The binder covered a surface of an exonuclease domain-containing protein from Marinobacterium where acidic side chains bordered a hydrophobic patch, with a largely polar helix forming a further contact area. The starting design was a 64-residue minibinder with three helices.

Target sequence: MDIICLDFEASGLGTSSYPIEVAWRDAGSGEQDSFLIDPQSVPGWTHWDEVAEGIHGLAREELHDQGVTAAAACWRLNRALEGKMVYCDALEFDHFWMRRLYDAAQMRPLFQLRGLEVLLSAVQRQRFLDAIECQDRNHRALDDVADLISALQYAYQKA

Starting binder: MIRRVTEKLVKRIEERGITDKKEVYEIAKEAFFQMAGNVDPEEQERLLQAFIREVFELFDHRNR

Predicted complex (target, then binder):
């Protein structure tokens, strides 16, 4: 399966939210990457929702200690994904967070982002959702992209 | 992140025995705004509707 999946973790859900972790994995090559983004590198990235923290499990201190700058994040993604079609589970949110990141870095993404639903028929989408429902307690972006790839593999199996 | 948020919310809705779609909509809207900041009204509305769509896709799947 020659598909690249990407996922973000974010400070919250609204338009004040920003990405704090990104991961991607190429299901064909097995290449992957994941890293934290330090919001202190961007003035005004101060929104923090505690319910979202309960979902992603990341502490602000961890982001400060281990996160890269917004510019370094965009460079790292562009270098790895240039010219590729990259798929995500919730396009409107992941695309919004990608724009927040690239606007903060004053850069342009060099890859395309699409919703992974375009890869699935209606029947395959239902199988995908079945597989997602069986997955439990994943906390981080890399785990989420691995789960997306597993669910896509399940959805493609003969019914 | 969004998938885990919507899964958690739909599980809560099911645990409360809620099946009325108007009530599901209001619960999802409240959950979104609890996690949302103060922002551009047009973009916020777009994200809200995207969130609602994700919640109902999962809710409808689990109740088919």
């Amino acid at each position: 399966m020659d598909i690249i999946c990407l996922d973000f973790e974010a400070s919250g859900l609204g338009t004040s939210s920003y990405p704090i972790e990104v991961a991607w994995r190429d299901a064909g090559s097995g290449e992957q990457d994941s890293f934290l983004i330090d919001p202190q590198s961007v003035p005004g990235w101060t929104h923090w929702d505690e319910v979202a923290e309960g979902i992603h499990g990341l502490a602000r201190e961890e982001l400060h200690d281990q996160g890269v700058t917004a510019a370094a994040a965009c460079w790292r993604l562009n270098r790895a994904l240039e010219g590729k079609m990259v798929y995500c589970d919730a396009l409107e949110f992941d695309h919004f967070w990608m724009r927040r990141l690239y606007d903060a870095a004053q850069m342009r993404p060099l890859f395309q982002l699409r919703g992974l639903e375009v890869l699935l028929s209606a029947v395959q989408r239902q199988r995908f959702l079945d597989a997602i429902e069986c997955q439990d307690r994943n906390h981080r972006a890399l785990d989420d992209v691995a789960d997306l790839i597993s669910a896509l593999q399940y959805a493609y199996q003969k019914a | 992140m969004i998938r885990r948020v919507t899964e958690k919310l739909v599980k809560r809705i099911e645990e409360r025995g809620i099946t009325d779609k108007k009530e599901v909509y209001e619960i999802a809207k409240e959950a979104f705004f609890q996690m949302a900041g103060n922002v551009d009204p047009e973009e916020q509305e777009r994200l809200l509707q995207a969130f609602i769509r994700e919640v109902f896709e999962l809710f409808d799947h689990r109740n088919r």

All structures and changes in binding described here were computed, and none was checked by experiment.

## Variant 1: R53F

Binder Arg53, in helix 3, formed a salt bridge with target Glu92. With R53F, predicted binding improved, and this variant became the current lead. The phenylalanine found no lasting partner, and binder Asn38 lost its backbone hydrogen bond to target Ser16. The salt bridge appeared dispensable, but the contacts did not explain the gain.

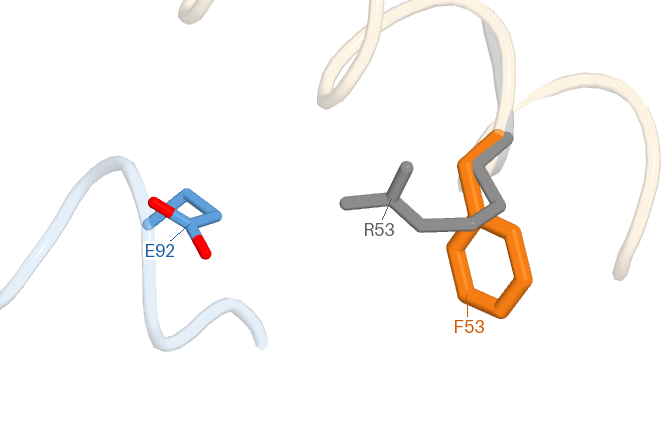
R53F near target Glu92, with the old side chain gray, the new one orange and target residues blue. The close-ups each come from a single predicted structure, whose polar contacts are dashed; the text counts only contacts that most of the models share.

## Variant 2: V5I

Binder Val5, in helix 1, rested against target Ile55. Following V5I, the binder was predicted to hold about as tightly as the current lead, which was kept. The larger side chain also reached target Leu13, apparently to little effect.

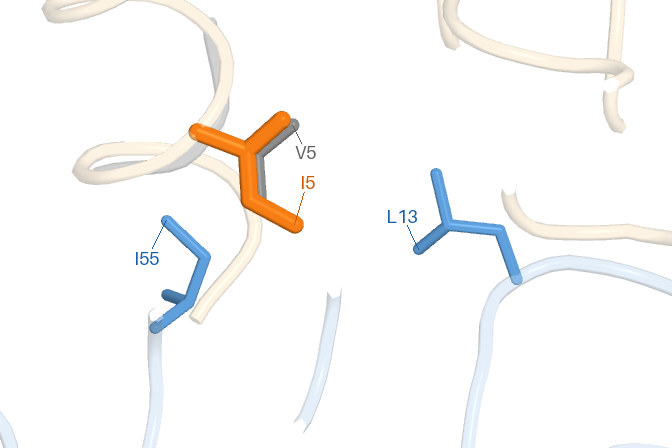
V5I beside target Leu13 and Ile55.

## Variant 3: H61Q and R64D

Near the binder's C-terminus, His61 hydrogen-bonded to target Gln126 and Asp130, while Arg64 paired with the same aspartate. The computed effect of H61Q with R64D was a looser hold. Gln61 still bonded to both partners, but Asp64 made no stable contact. Placing a negative charge near target Asp130 may have hurt, although neither substitution was tested alone.

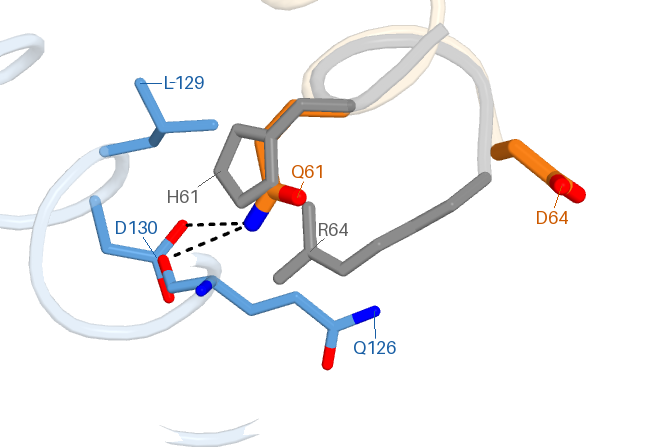
H61Q and R64D with target Gln126, Leu129 and Asp130.

## Variant 4: R4H and F32I

Binder Arg4 formed salt bridges with target Glu9 and Asp144 and hydrogen bonds to the target backbone at Ile55 and His139. Binder Phe32, in helix 2, lay against target Leu13 and Phe93. Together, R4H and F32I greatly reduced predicted affinity, and the binder could not be placed reliably. Histidine, shorter and mostly neutral, probably could not reproduce the arginine's network, though F32I may have contributed.

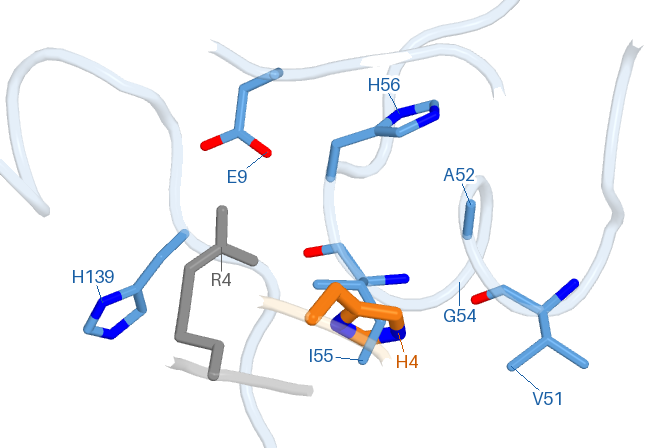
R4H laid onto the earlier design's pose, among target residues including Glu9, Ile55 and His139.

## Variant 5: V5L and M35V

Binder Val5 touched target Ile55, and binder Met35 lay across target Leu13, Asp49, Val51 and Ala52. V5L with M35V was expected to weaken binding. Leu5 added contact with target Leu13; Val35 kept a backbone hydrogen bond to that residue but lost target Ala52. Valine's shorter reach was one possible cause, inseparable here from the effect of V5L.

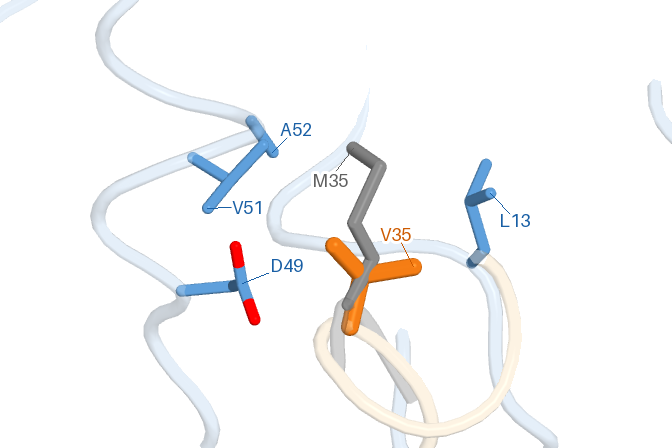
M35V with target Leu13, Asp49, Val51 and Ala52.

## Variant 6: I2R

Binder Ile2 sat among target Leu13, Ala90, Phe93 and Trp97. Modelled in the current lead, I2R seemed unfavorable to binding. Arginine gained a salt bridge to target Asp89 but lost Trp97, and the backbone hydrogen bonds of binder Met1 were rearranged. The ion pair probably could not repay the cost of a charge in this hydrophobic site.

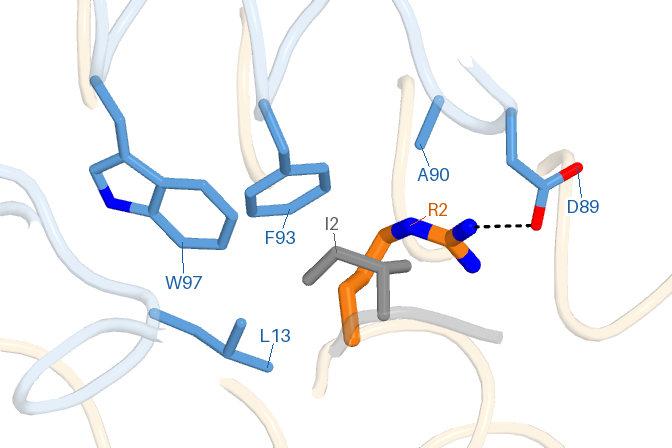
I2R among target Leu13, Asp89, Ala90, Phe93 and Trp97.

## Variant 7: F32T

Binder Phe32 leaned on target Leu13 and Phe93. With F32T, predicted binding was essentially unaffected, and the current lead stood. Threonine made no persistent contact, suggesting that the ring contributed little or that small shifts elsewhere compensated.

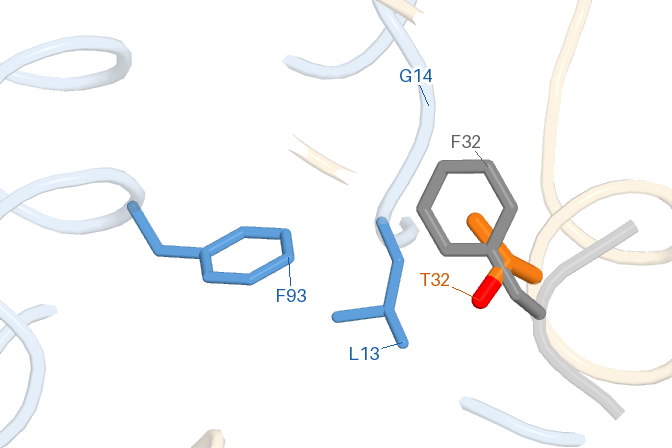
F32T near target Leu13, Gly14 and Phe93.

## Variant 8: K8H and H61T

Binder Lys8 touched target Ile55 and Asp136, while binder His61 engaged target Gln126, Leu129 and Asp130. Following K8H and H61T, the binder was predicted to bind less tightly. His8 lost contact, Thr61 only grazed the target, and binder Arg64 lost its salt bridge. Loosening at either site could have been responsible.

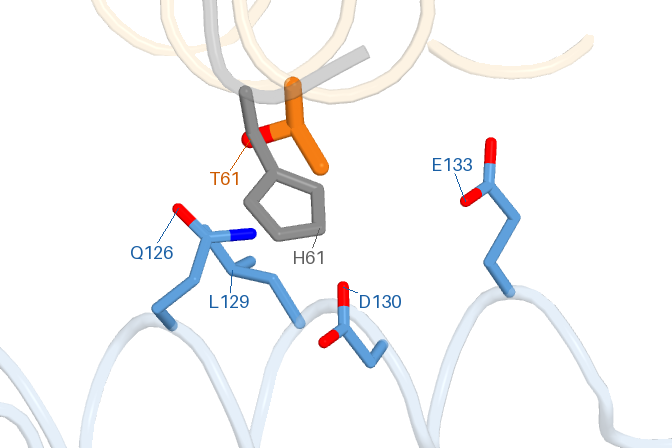
H61T facing target Gln126, Leu129, Asp130 and Glu133.

## Variant 9: M1K

Binder Met1 nestled against target Glu9, Ala10 and Trp97, its backbone hydrogen-bonded to target Asp7 and Phe8. The computed effect of M1K was a far looser hold. Lysine occupied much the same site but lost the Phe8 bond, and binder Arg4 lost its hydrogen bond to target Ile55. Despite the nearby acids, the site seemed to prefer an uncharged side chain.

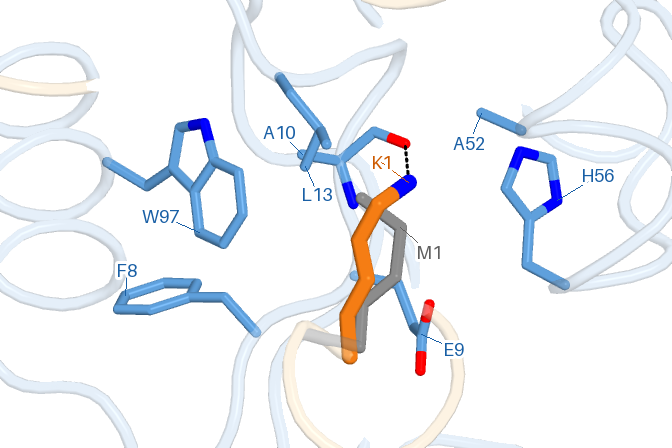
M1K among target residues including Phe8, Glu9, Ala10 and Trp97.

## Variant 10: M1G and M35Y

Binder Met1 reached target Glu9, Ala10 and Trp97, and binder Met35 shared a backbone hydrogen bond with target Leu13. The M1G and M35Y substitutions reduced predicted affinity. Glycine made only backbone bonds, while tyrosine touched target Leu13, Val51 and Ile55 without the hydrogen bond. Either the vacated site or the bulky ring might explain the decline.

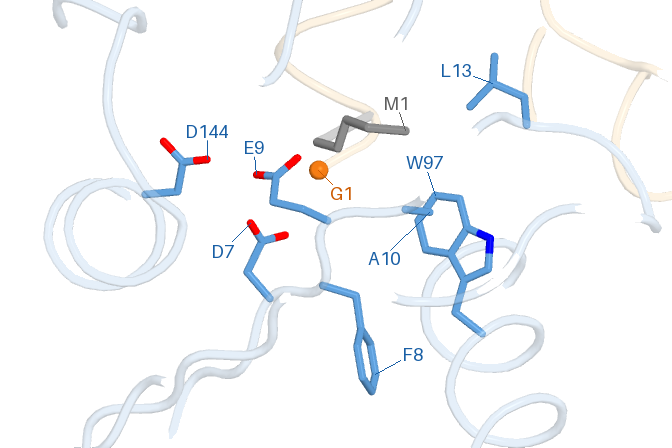
M1G with target residues including Asp7, Phe8, Glu9 and Trp97.

## Variant 11: R4S and V5E

Binder Arg4 bridged target Glu9 and Asp144 and, like binder Val5, touched target Ile55. R4S with V5E was expected to weaken binding severely. Neither new residue held a contact, and the binder adopted a different pose. Removing a positive charge and adding a negative one probably clashed with this acidic region.

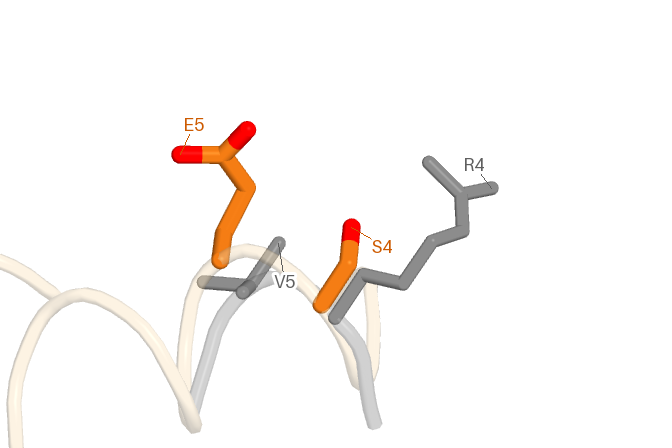
R4S and V5E, with the old binder laid onto the new pose and no target residue close enough to draw.

## Variant 12: I2V and E43A

Binder Ile2 contacted target Leu13, Ala90, Phe93 and Trp97, whereas binder Glu43 only brushed target Thr15. In the model, I2V with E43A seemed favorable to binding, and both entered the current lead. Val2 kept all those partners except Leu13, and Ala43 remained peripheral. Binder Gln44 gained a hydrogen bond to the backbone of target Thr15, hinting at better seating, though neither substitution could be credited alone.

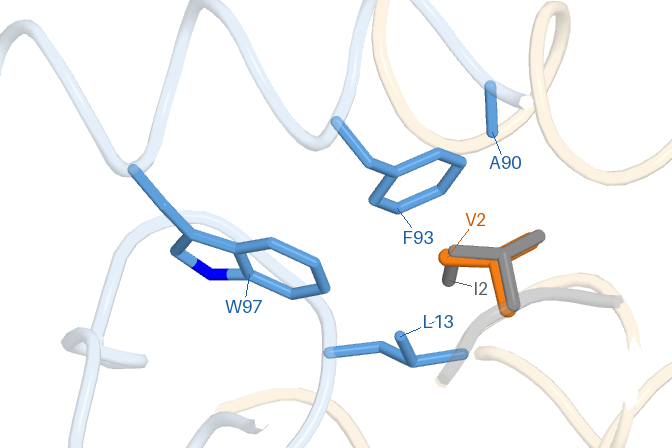
I2V among target Leu13, Ala90, Phe93 and Trp97.

## Variant 13: V5I and Q44N

Binder Val5 touched target Ile55, and binder Gln44 lay along target Gly14 and Thr15. With V5I and Q44N, predicted binding improved, and both were carried forward. Ile5 again reached target Leu13, while Asn44 kept the bond to the backbone of target Thr15 and added one to its side chain. The earlier neutrality of V5I suggested that the shorter amide helped, but the background had changed and Q44N was not isolated.

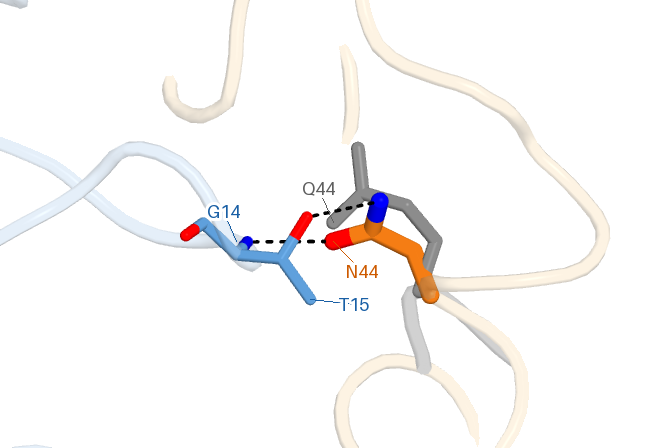
Q44N beside target Gly14 and Thr15.

## Variant 14: M35T and A43L

Binder Met35 covered target Leu13, Asp49 and Val51, while binder Ala43 scarcely reached target Thr15. Following M35T and A43L, the binder was predicted to hold less tightly. Both positions kept their partners, yet binder Met1 lost its backbone hydrogen bonds and binder Asn44 its bond to the side chain of target Thr15. The harm may therefore have been indirect.

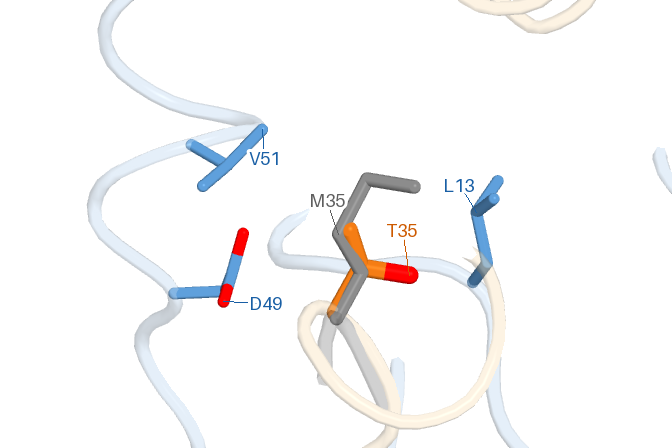
M35T with target Leu13, Asp49 and Val51.

## Variant 15: E54N

Binder Glu54 made only glancing contact with target Asp89 and Ala90. The computed hold after E54N was neither appreciably tighter nor looser, so the current lead was retained. Asparagine merely skimmed target Ala90 and Phe93, and any repulsion relieved near Asp89 was presumably small.

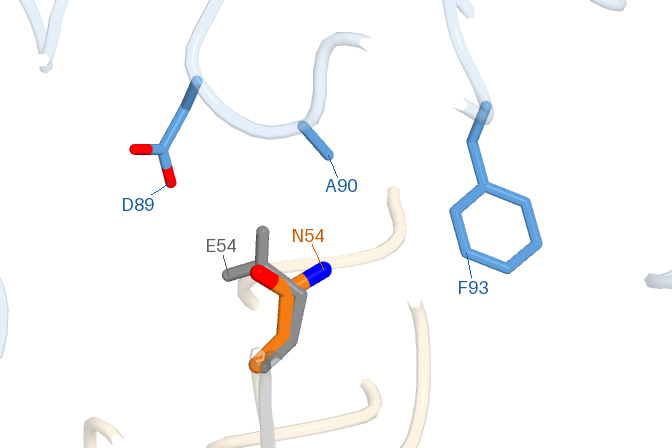
E54N near target Asp89, Ala90 and Phe93.

## Variant 16: F32I and R46E

Binder Phe32 touched target Leu13, Gly14 and Phe93, and binder Arg46 formed a salt bridge with target Glu92. The F32I and R46E substitutions reduced predicted affinity. Ile32 kept the Leu13 and Phe93 contacts, but Glu46 disengaged and binder Asn44 lost a hydrogen bond to target Thr15. Given the earlier tolerance of F32T, charge reversal was the likelier, though unproven, cause.

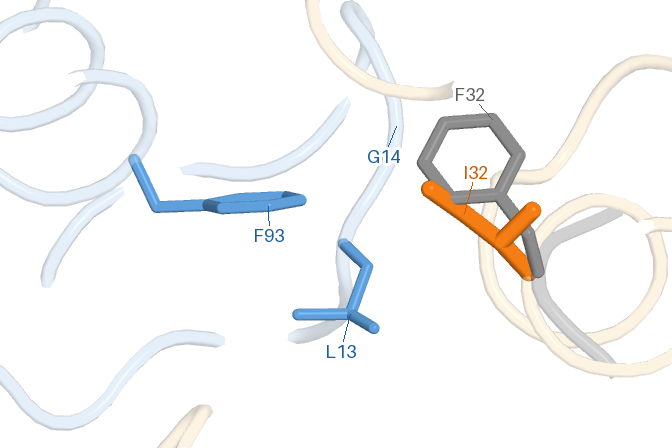
F32I beside target Leu13, Gly14 and Phe93.

## The resulting design

Variant 13 was the best overall. It carried I2V, V5I, E43A, Q44N and R53F, had a confidently modelled interface, and was predicted to bind far better than the start.

Final binder: MVRRITEKLVKRIEERGITDKKEVYEIAKEAFFQMAGNVDPEANERLLQAFIFEVFELFDHRNR

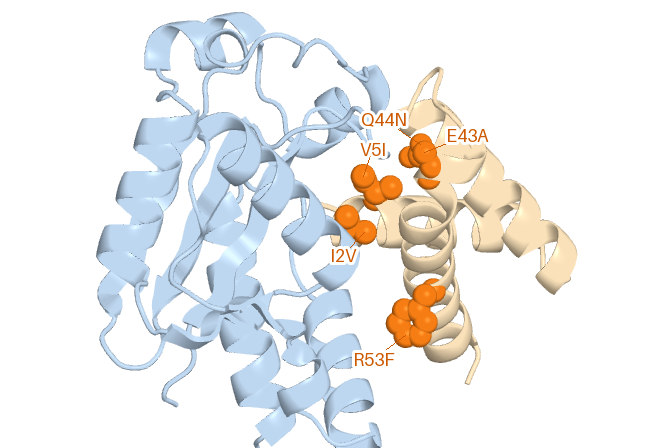
The final complex, with the target pale blue, the binder pale orange and side chains that differ from the start as orange spheres.

## What the target preferred

The predictions favored a closely fitted binder N-terminus: methionine at position 1 against target Trp97, a compact hydrophobic residue at 2, arginine at 4 for target Glu9 and Asp144, and valine or isoleucine at 5 against target Ile55. Further along, they favored methionine at 35 and asparagine at 44 beside the target loop from Leu13 to Thr15. Binder Leu47 and Phe51 covered target Phe93 but were never varied. Arginine at 46, histidine at 61 and arginine at 64 complemented target Glu92, Gln126 and Asp130. Much of this evidence came from paired substitutions.

Binder positions 32 and 54 tolerated change, and 53 did better with phenylalanine than with a salt-bridging arginine. The predictions argued against positive side chains at 1 or 2, and against combinations that removed Arg4, replaced Met35 or His61, or placed acids at 5, 46 or 64.